# Nanobody edits against flagellar motor protein MotB

The target is MotB from Paraflavitalea sp. BL16E, possibly a single domain of it. MotB is part of the stator of the bacterial flagellar motor.

Target sequence: MEVKTKSDSLNMVLTNNLTRSLSREELKEVDVQVLKGVVYISLADNMLYKSGSYEVNERAEQTLSKIAKIIMDYRDYDVLIEGNTDNVPINTANEQMRNIRNNWDLSALRATSVALYLQEHFGVDPKRLTAGGRGEWNPLVANDTELGKQRNRRTQIIITPKLDQFMDLIDKAPEE

Starting nanobody (VHH): EVQLVESGGGLVQAGGSLRLSCVASGITFGLDNYAWYRQPPGNERDWVATISPVGLYYADSVKGRFTVSRDNAKNTLYLQMNSLEPEDTATYYCWDIYTWIWGQGTLVTVSS

Folding the sequences together gives this model.
């Protein structure tokens, strides 16, 4: 059996280091998963952003600084920041939301705010960052309860190998 | 271990200038990510500026008035503060982003 687990071992070390650095309260609001060589760090939007806004809440600074350190320590990885919403349409009567057309815009602006925060506050290399929104179209669970909607309002920080390493992982990944 | 010591704080009149220093010791890696924060009396700590290999970044409230720099030979970070306003009154801290170590702070008081 030839198992190509070097990237999996590195991702486990990355995940353990991040989890070890988080407080018990932060661990309640941060979920870390590894899937096929990709690390997914999911954060609740109510922790990240000011209410009704895409502006990063200052209380998120410590959590984001820990994620930034991980990003900077593991320099051979790229980072995608993906915004996600529930299925509730944007209330355009809200002053802060007047120039936001829909959940695509909101999710993209939120992801952009996190990317800028990582760059400006912590000096994360912007060449490694991609920000994007999925709107309401990547739900984690059904939008049929308030709890489900809350779970879907999340931002994912997705840490991937750079293209060359990703192609190696695809070529060597075992069939499940 | 990294240790950070700030200095250069003091009393200055509005419109004046100060240069703060942060001397770093125990640096074992060539990491250049450092930040200045400030804590106004009775308030939370606010981000002021960041120096990194990828750029220099400033909070909107200090853009154009403050400049961050470093002297690698002296392991010293600087914060040049010009056109000071009473609202700049705070204890100023430097912060090592990689180790999460804070300095002890230096007090800046800007009088009208």
């Amino acid at each position: 059996m030839e198992v190509k687990t070097k990237s999996d071992s590195l991702n486990m070390v990355l995940t353990n280091n991040l989890t070890r650095s988080l407080s018990r309260e932060e661990l309640k609001e941060v979920d870390v998963q590894v899937l096929k060589g990709v690390v997914y760090i999911s954060l609740a939007d109510n922790m990240l952003y000011k209410s009704g806004s895409y502006e990063v809440n200052e209380r998120a600074e410590q959590t984001l600084s820990k994620i930034a350190k991980i990003i900077m320590d593991y320099r051979d990885y790229d980072v995608l920041i993906e915004g996600n919403t529930d299925n509730v349409p944007i209330n355009t009567a809200n002053e802060q939301m007047r120039n936001i057309r829909n959940n695509w815009d909101l999710s993209a602006l939120r992801a952009t705010s996190v990317a800028l925060y990582l760059q400006e506050h912590f000096g994360v290399d912007p060449k490694r960052l991609t920000a994007g929104g999925r709107g309401e179209w990547n739900p984690l669970v059904a939008n049929d309860t308030e709890l489900g909607k809350q779970r879907n309002r999340r931002t994912q920080i997705i840490i991937t190998p750079k293209l060359d390493q990703f192609m190696d992982l695809i070529d060597k990944a075992p069939e499940e | 271990e990294v240790q950070l010591v700030e200095s250069g704080g003091g009393l200055v009149q509005a419109g004046g200038s100060l240069r703060l220093s942060c001397v770093a010791s125990g640096i074992t890696f060539g990491l250049d990510n450092y930040a200045w924060y400030r804590q106004p009396p009775g308030n939370e700590r606010d981000w002021v500026a960041t120096i990194s290999p990828v750029g220099l970044y400033y909070a909107d409230s200090v853009k154009g008035r403050f400049t961050v720099s470093r002297d690698n030979a002296k392991n010293t970070l600087y914060l040049q503060m010009n056109s000071l306003e009473p609202e700049d009154t705070a204890t100023y801290y430097c912060w090592d982003i990689y180790t999460w170590i804070w300095g002890q702070g230096t007090l800046v008081t800007v009088s009208s």

The site is mostly helical, spanning MotB residues from Glu61 to Asp73 and from Gln119 to Pro126, with Gly123 in a loop. Numbering is sequential along each chain and follows no antibody scheme.

All structures here are modelled, so every effect on binding is a prediction, not a measurement. Each mutant is a nanobody made from and compared with the parent, the best design so far.

## 1. Positions 52 and 98

The edits are Ser52 to Arg in CDR2 and Tyr98 to Ile in CDR3. The serine grazes target Gly123, and the tyrosine rests on target Met72. The mutant ranks far worse, with no reliable pose. Arginine may be too bulky here, but the two effects cannot be separated.

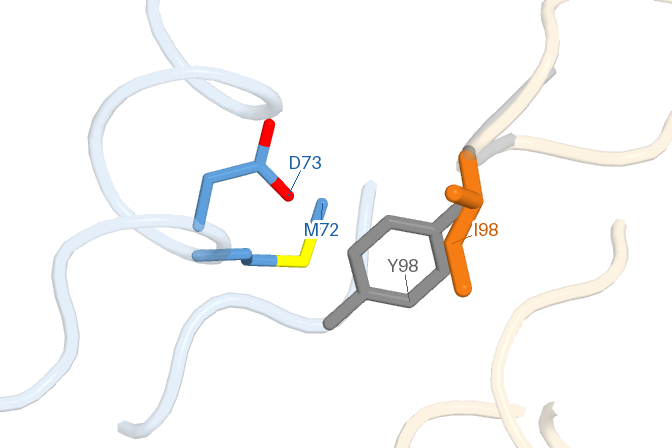
Tyr98 to Ile, overlaid on the parent's pose near Met72 and Asp73, with the old side chain gray, the new one orange and target residues blue. Each close-up shows one of several predicted models, with close polar atoms joined by dashes; the text counts only contacts that most of the models share.

## 2. Position 100

Changing Trp100 to Ser removes a CDR3 ring that lies against target Ser21, Ser65, Lys66 and Lys69. Predicted affinity falls sharply, and no convincing complex forms. Serine is probably too small to cover the lysines' hydrocarbon stems.

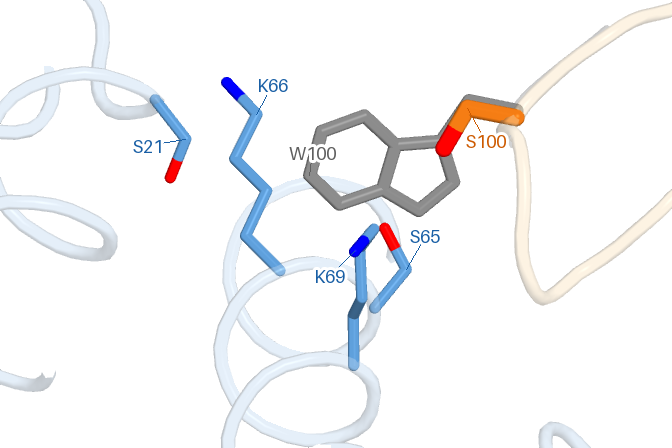
Trp100 to Ser, overlaid on the parent's pose beside target Ser21, Ser65, Lys66 and Lys69.

## 3. Position 33

This mutant takes Asn33 to Trp in CDR1, where the amide hydrogen bonds to the target backbone at Phe122 and Gly123. Predicted affinity holds about level, and the parent stays.

The tryptophan packs against target Met72 and Phe122, and the pose shifts. Nanobody Tyr37 trades target Glu61 for Gln62, nanobody Trp47 loses target Glu120, and nanobody Glu44 approaches the like-charged target Glu25. Gains and losses appear to cancel.

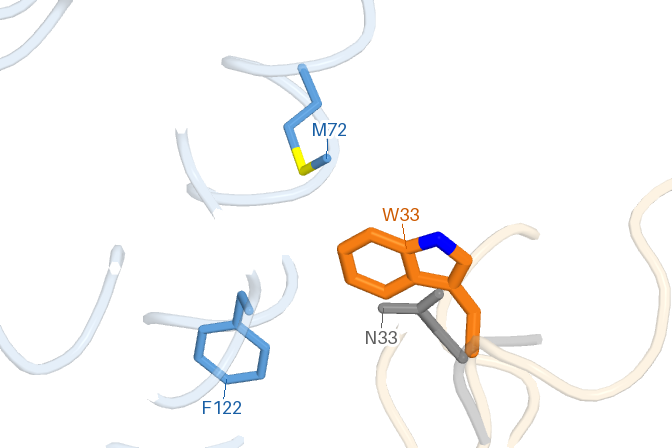
Asn33 to Trp near target Met72 and Phe122, with the parent overlaid on the new pose.

## 4. Position 50

The edit is Thr50 to Val. This CDR2 threonine hydrogen bonds to the backbone of target Glu120 and His121 and leans on His121. The modelled interface deteriorates badly, leaving the pose uncertain. Valine has nearly the same shape but no hydroxyl, which points to those bonds as the key loss.

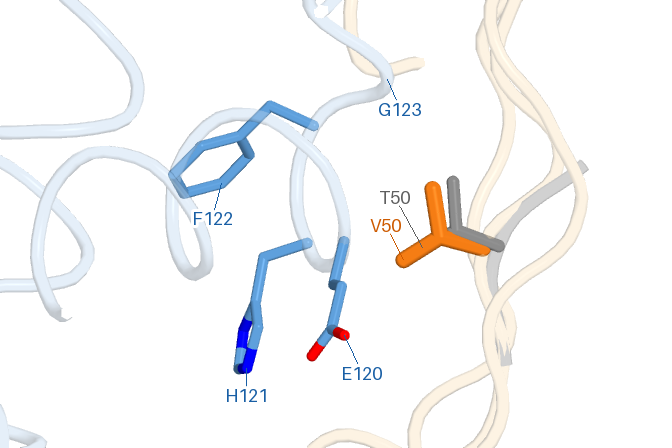
Thr50 to Val, overlaid on the parent's pose beside target Glu120 to Gly123.

## 5. Position 52

Ser52 to Ile replaces a side chain that just brushes target Gly123. The mutant ranks far worse and cannot be placed with confidence. A light contact need not mean spare room: isoleucine probably crowds the target loop, as arginine may have.

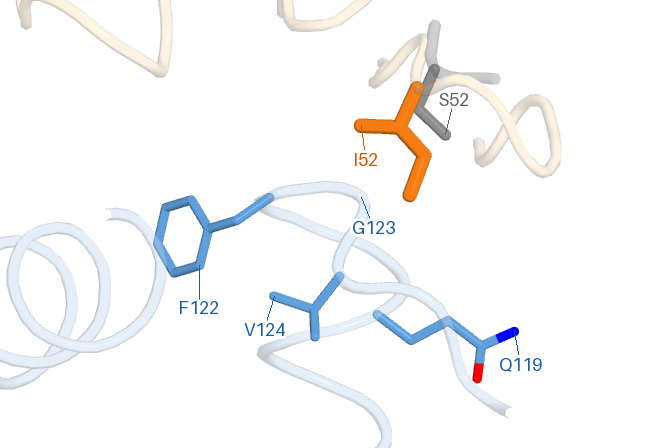
Ser52 to Ile, overlaid on the parent's pose near target Gln119, Phe122, Gly123 and Val124.

## 6. Positions 33 and 54

Asn33 to Asp comes with Val54 to Tyr. The asparagine bonds to the target backbone, while the CDR2 valine touches target Gly123, Asp125 and Pro126. Predicted affinity falls steeply, and no dependable pose emerges. Aspartate may bring an unwelcome charge, or tyrosine too much bulk.

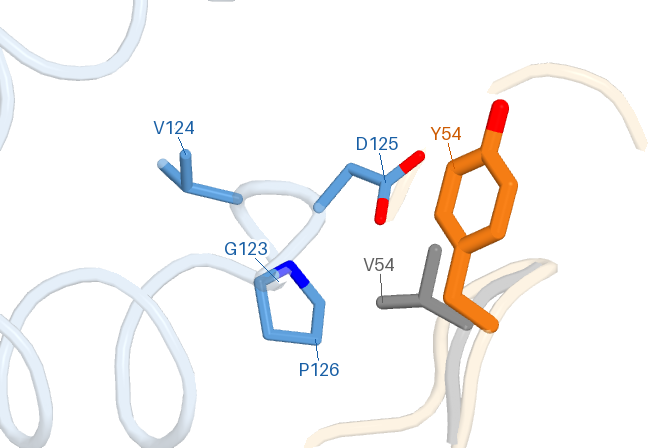
Val54 to Tyr, overlaid on the parent's pose beside target Gly123 to Pro126.

## 7. Positions 52 and 54

Ser52 to Ala and Val54 to Ala change the two CDR2 residues facing target Gly123, the valine also reaching Asp125 and Pro126. The modelled interface improves, and this mutant becomes the parent.

Ala52 now sits against target Gly123, and Ala54 keeps only Pro126. Small side chains may let CDR2 fit more snugly, though neither edit can be credited alone.

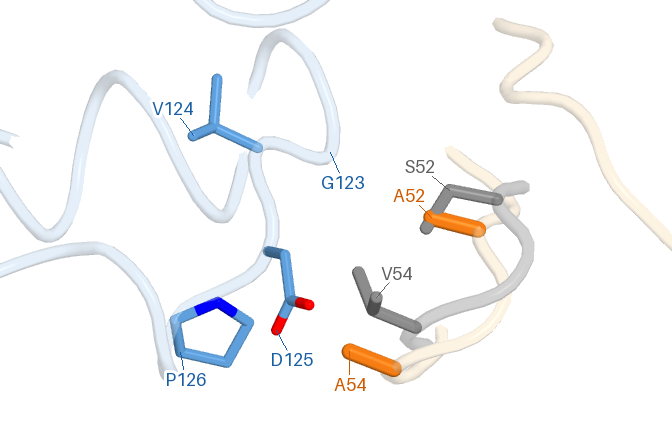
Ser52 to Ala and Val54 to Ala beside target Gly123 to Pro126.

## 8. Positions 57 and 97

This mutant pairs Tyr57 to Asp in CDR2 with Ile97 to Val in CDR3. The tyrosine hydrogen bonds to target Gln119 and lies along Gln119 and Glu120; the isoleucine meets target Phe122. It ranks far worse, without a trustworthy pose. Both edits reduce packing surface, and aspartate could also repel Glu120.

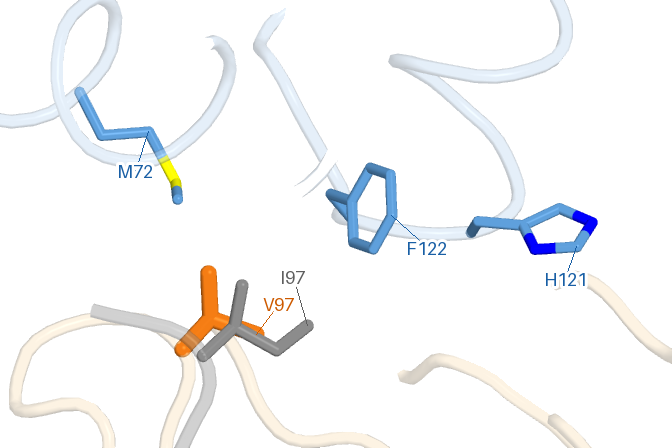
Ile97 to Val, overlaid on the parent's pose near target Met72, His121 and Phe122.

## 9. Position 57

Tyr57 to Leu alone replaces the ring that contacts target Gln119 and Glu120. Predicted affinity falls a long way, and the binding mode is unresolved. Hydrophobicity seems insufficient without the flat ring, its hydroxyl, or both.

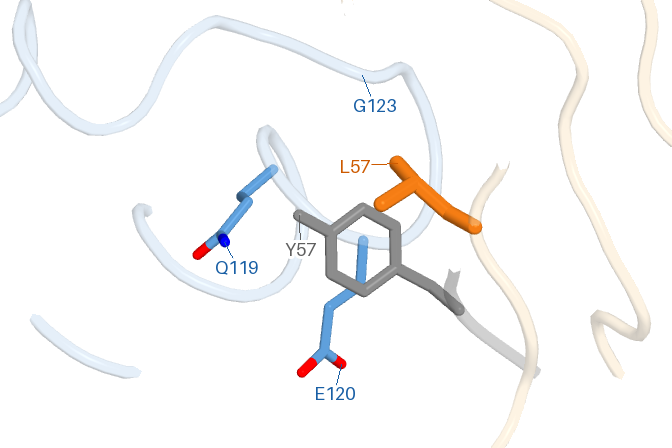
Tyr57 to Leu near target Gln119, Glu120 and Gly123.

## 10. Position 100

The edit is Trp100 to Gln, at a ring that covers target Ser21, Lys66 and Lys69 in the current parent. The modelled interface deteriorates severely, with no credible placement. Glutamine is longer than serine, yet it too apparently cannot replace a broad aromatic face.

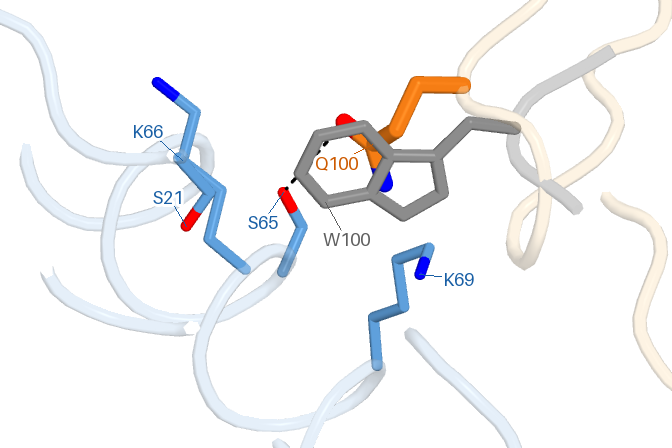
Trp100 to Gln beside target Ser21, Ser65, Lys66 and Lys69.

## 11. Position 50

Thr50 to Gln alters the residue bonded to the backbone of target Glu120 and His121. This mutant ranks far worse, and its pose is in doubt. Glutamine can hydrogen bond but is likely too long; taken with valine, it suggests a need for a short polar group.

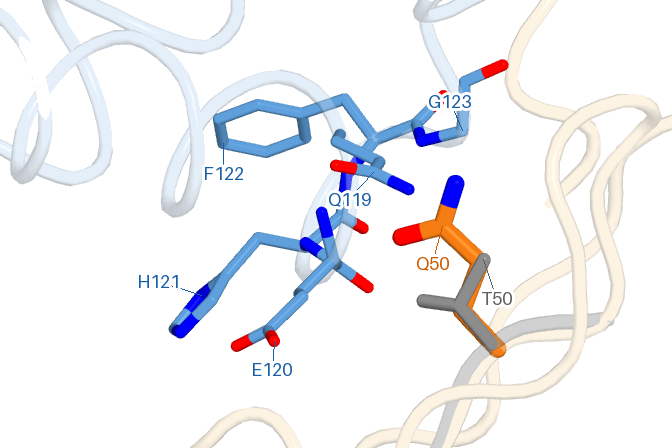
Thr50 to Gln, overlaid on the parent's pose beside target Gln119 to Gly123.

## 12. Positions 33 and 57

The edits are Asn33 to Arg and Tyr57 to Arg. The asparagine bonds to the backbone of target Phe122 and Gly123 and nestles against Gly123, while the tyrosine holds target Gln119 and Glu120. Predicted affinity falls heavily, with no settled pose. Losing the tyrosine could suffice, so Arg33's role is unclear.

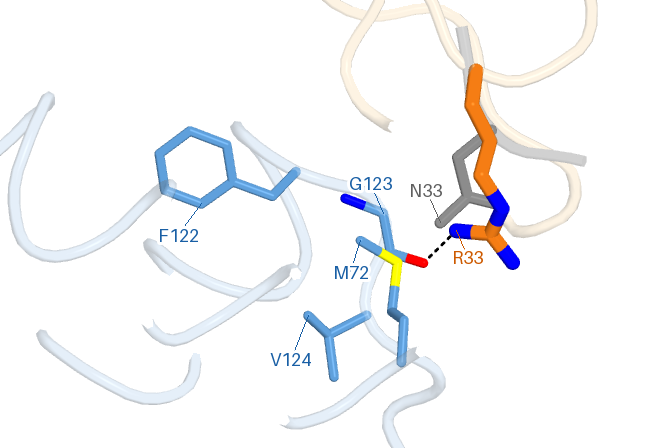
Asn33 to Arg near target Met72, Phe122, Gly123 and Val124.

## 13. Positions 57 and 98

Tyr57 to Arg is combined with Tyr98 to Arg. The first ring contacts target Gln119 and Glu120, and the second now packs against and hydrogen bonds to target Asp73. The mutant ranks far worse and yields no reliable complex. Placing positive charges near acidic residues apparently does not make up for the lost contacts.

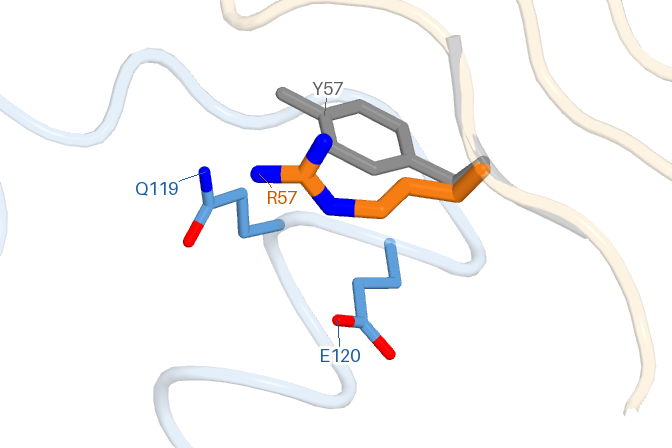
Tyr57 to Arg, overlaid on the parent's pose beside target Gln119 and Glu120.

## 14. Positions 97 and 98

Ile97 to Trp and Tyr98 to Asn change neighbours that touch target Phe122 and Asp73, respectively. The modelled interface deteriorates greatly, and the nanobody's position is uncertain. Tryptophan may overfill the space, or asparagine may fall short of the helix.

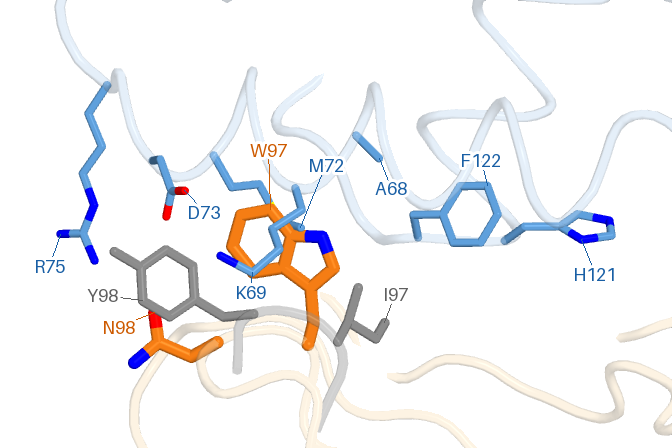
Ile97 to Trp and Tyr98 to Asn, overlaid on the parent's pose near target Lys69, Met72, Asp73 and Phe122.

## 15. Positions 98 and 99

This mutant carries Tyr98 to Gln and Thr99 to Arg in CDR3. The tyrosine bonds to target Asp73, whereas the threonine has no lasting target contact. Predicted affinity rises substantially, making this the new parent.

Gln98 keeps a hydrogen bond to target Asp73, packs against Met72 and adds a backbone hydrogen bond to Lys69. Arg99 finds no steady partner, and nanobody Trp100 leaves target Ser21. Glutamine's reach and flexibility may suit this helix, but a contribution from Arg99 cannot be excluded.

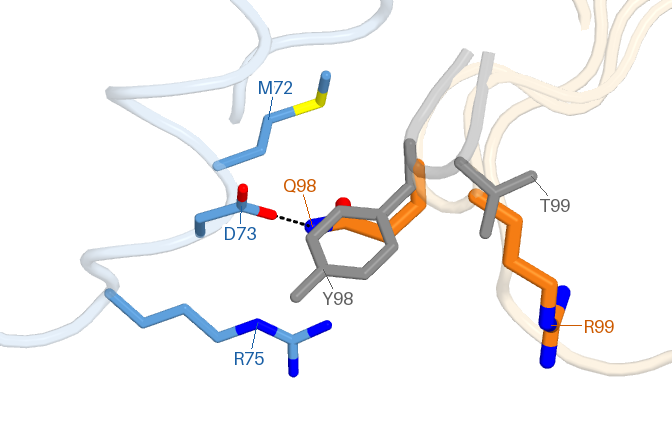
Tyr98 to Gln and Thr99 to Arg near target Met72, Asp73 and Arg75.

## 16. Position 35

The edit is Ala35 to Gln in CDR1, where alanine only skims target His121. The mutant ranks better and replaces the parent.

Gln35 lightly touches target His121, Phe122 and Gly123. Nanobody Trp95 gains packing with target Ser65, while Thr50 stops packing against target His121 and Gln98 loses its bond to target Asp73. These contacts do not clearly explain the gain.

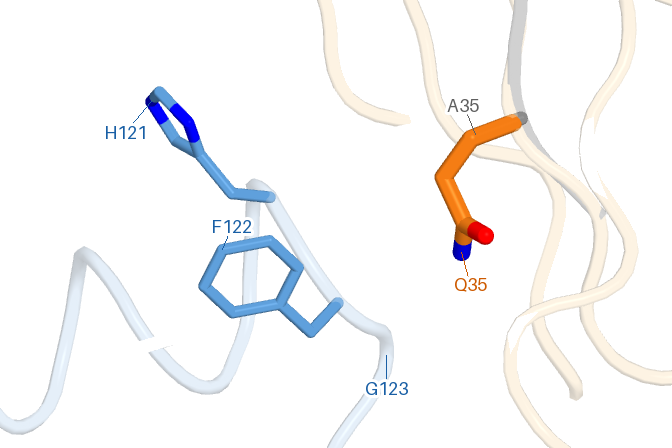
Ala35 to Gln beside target His121, Phe122 and Gly123.

## What the predictions favor

The best design is mutant 16, which carries Gln35, Ala52, Ala54, Gln98 and Arg99. It ranks far better than the start, with a confidently modelled interface.

Final nanobody: EVQLVESGGGLVQAGGSLRLSCVASGITFGLDNYQWYRQPPGNERDWVATIAPAGLYYADSVKGRFTVSRDNAKNTLYLQMNSLEPEDTATYYCWDIQRWIWGQGTLVTVSS

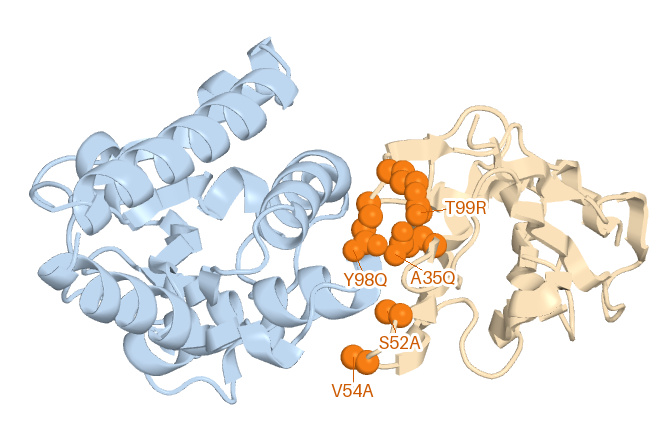
The final complex, with MotB pale blue, the nanobody pale orange and side chains that differ from the start as orange spheres.

The predictions favor keeping three nanobody anchors: Thr50, with a short hydroxyl for the backbone of target Glu120 and His121; Tyr57, with a polar ring for target Gln119 and Glu120; and Trp100, with a broad face for target Ser65, Lys66 and Lys69. Nanobody Tyr37, Trp47 and Trp95 add aromatic contacts, though none was varied.

Around these, the models prefer small residues at 52 and 54 against target Gly123 and Pro126, Gln98 with Arg99 near target Lys69 and Met72, and glutamine at 35. Nanobody Ile97 supplies hydrophobic packing against target Met72 and Phe122. At 33, backbone-bonding asparagine and bulky tryptophan fare about equally.

The predictions argue against bulk at 52, replacing any anchor, and giving up a fitted contact merely to complement a nearby charge.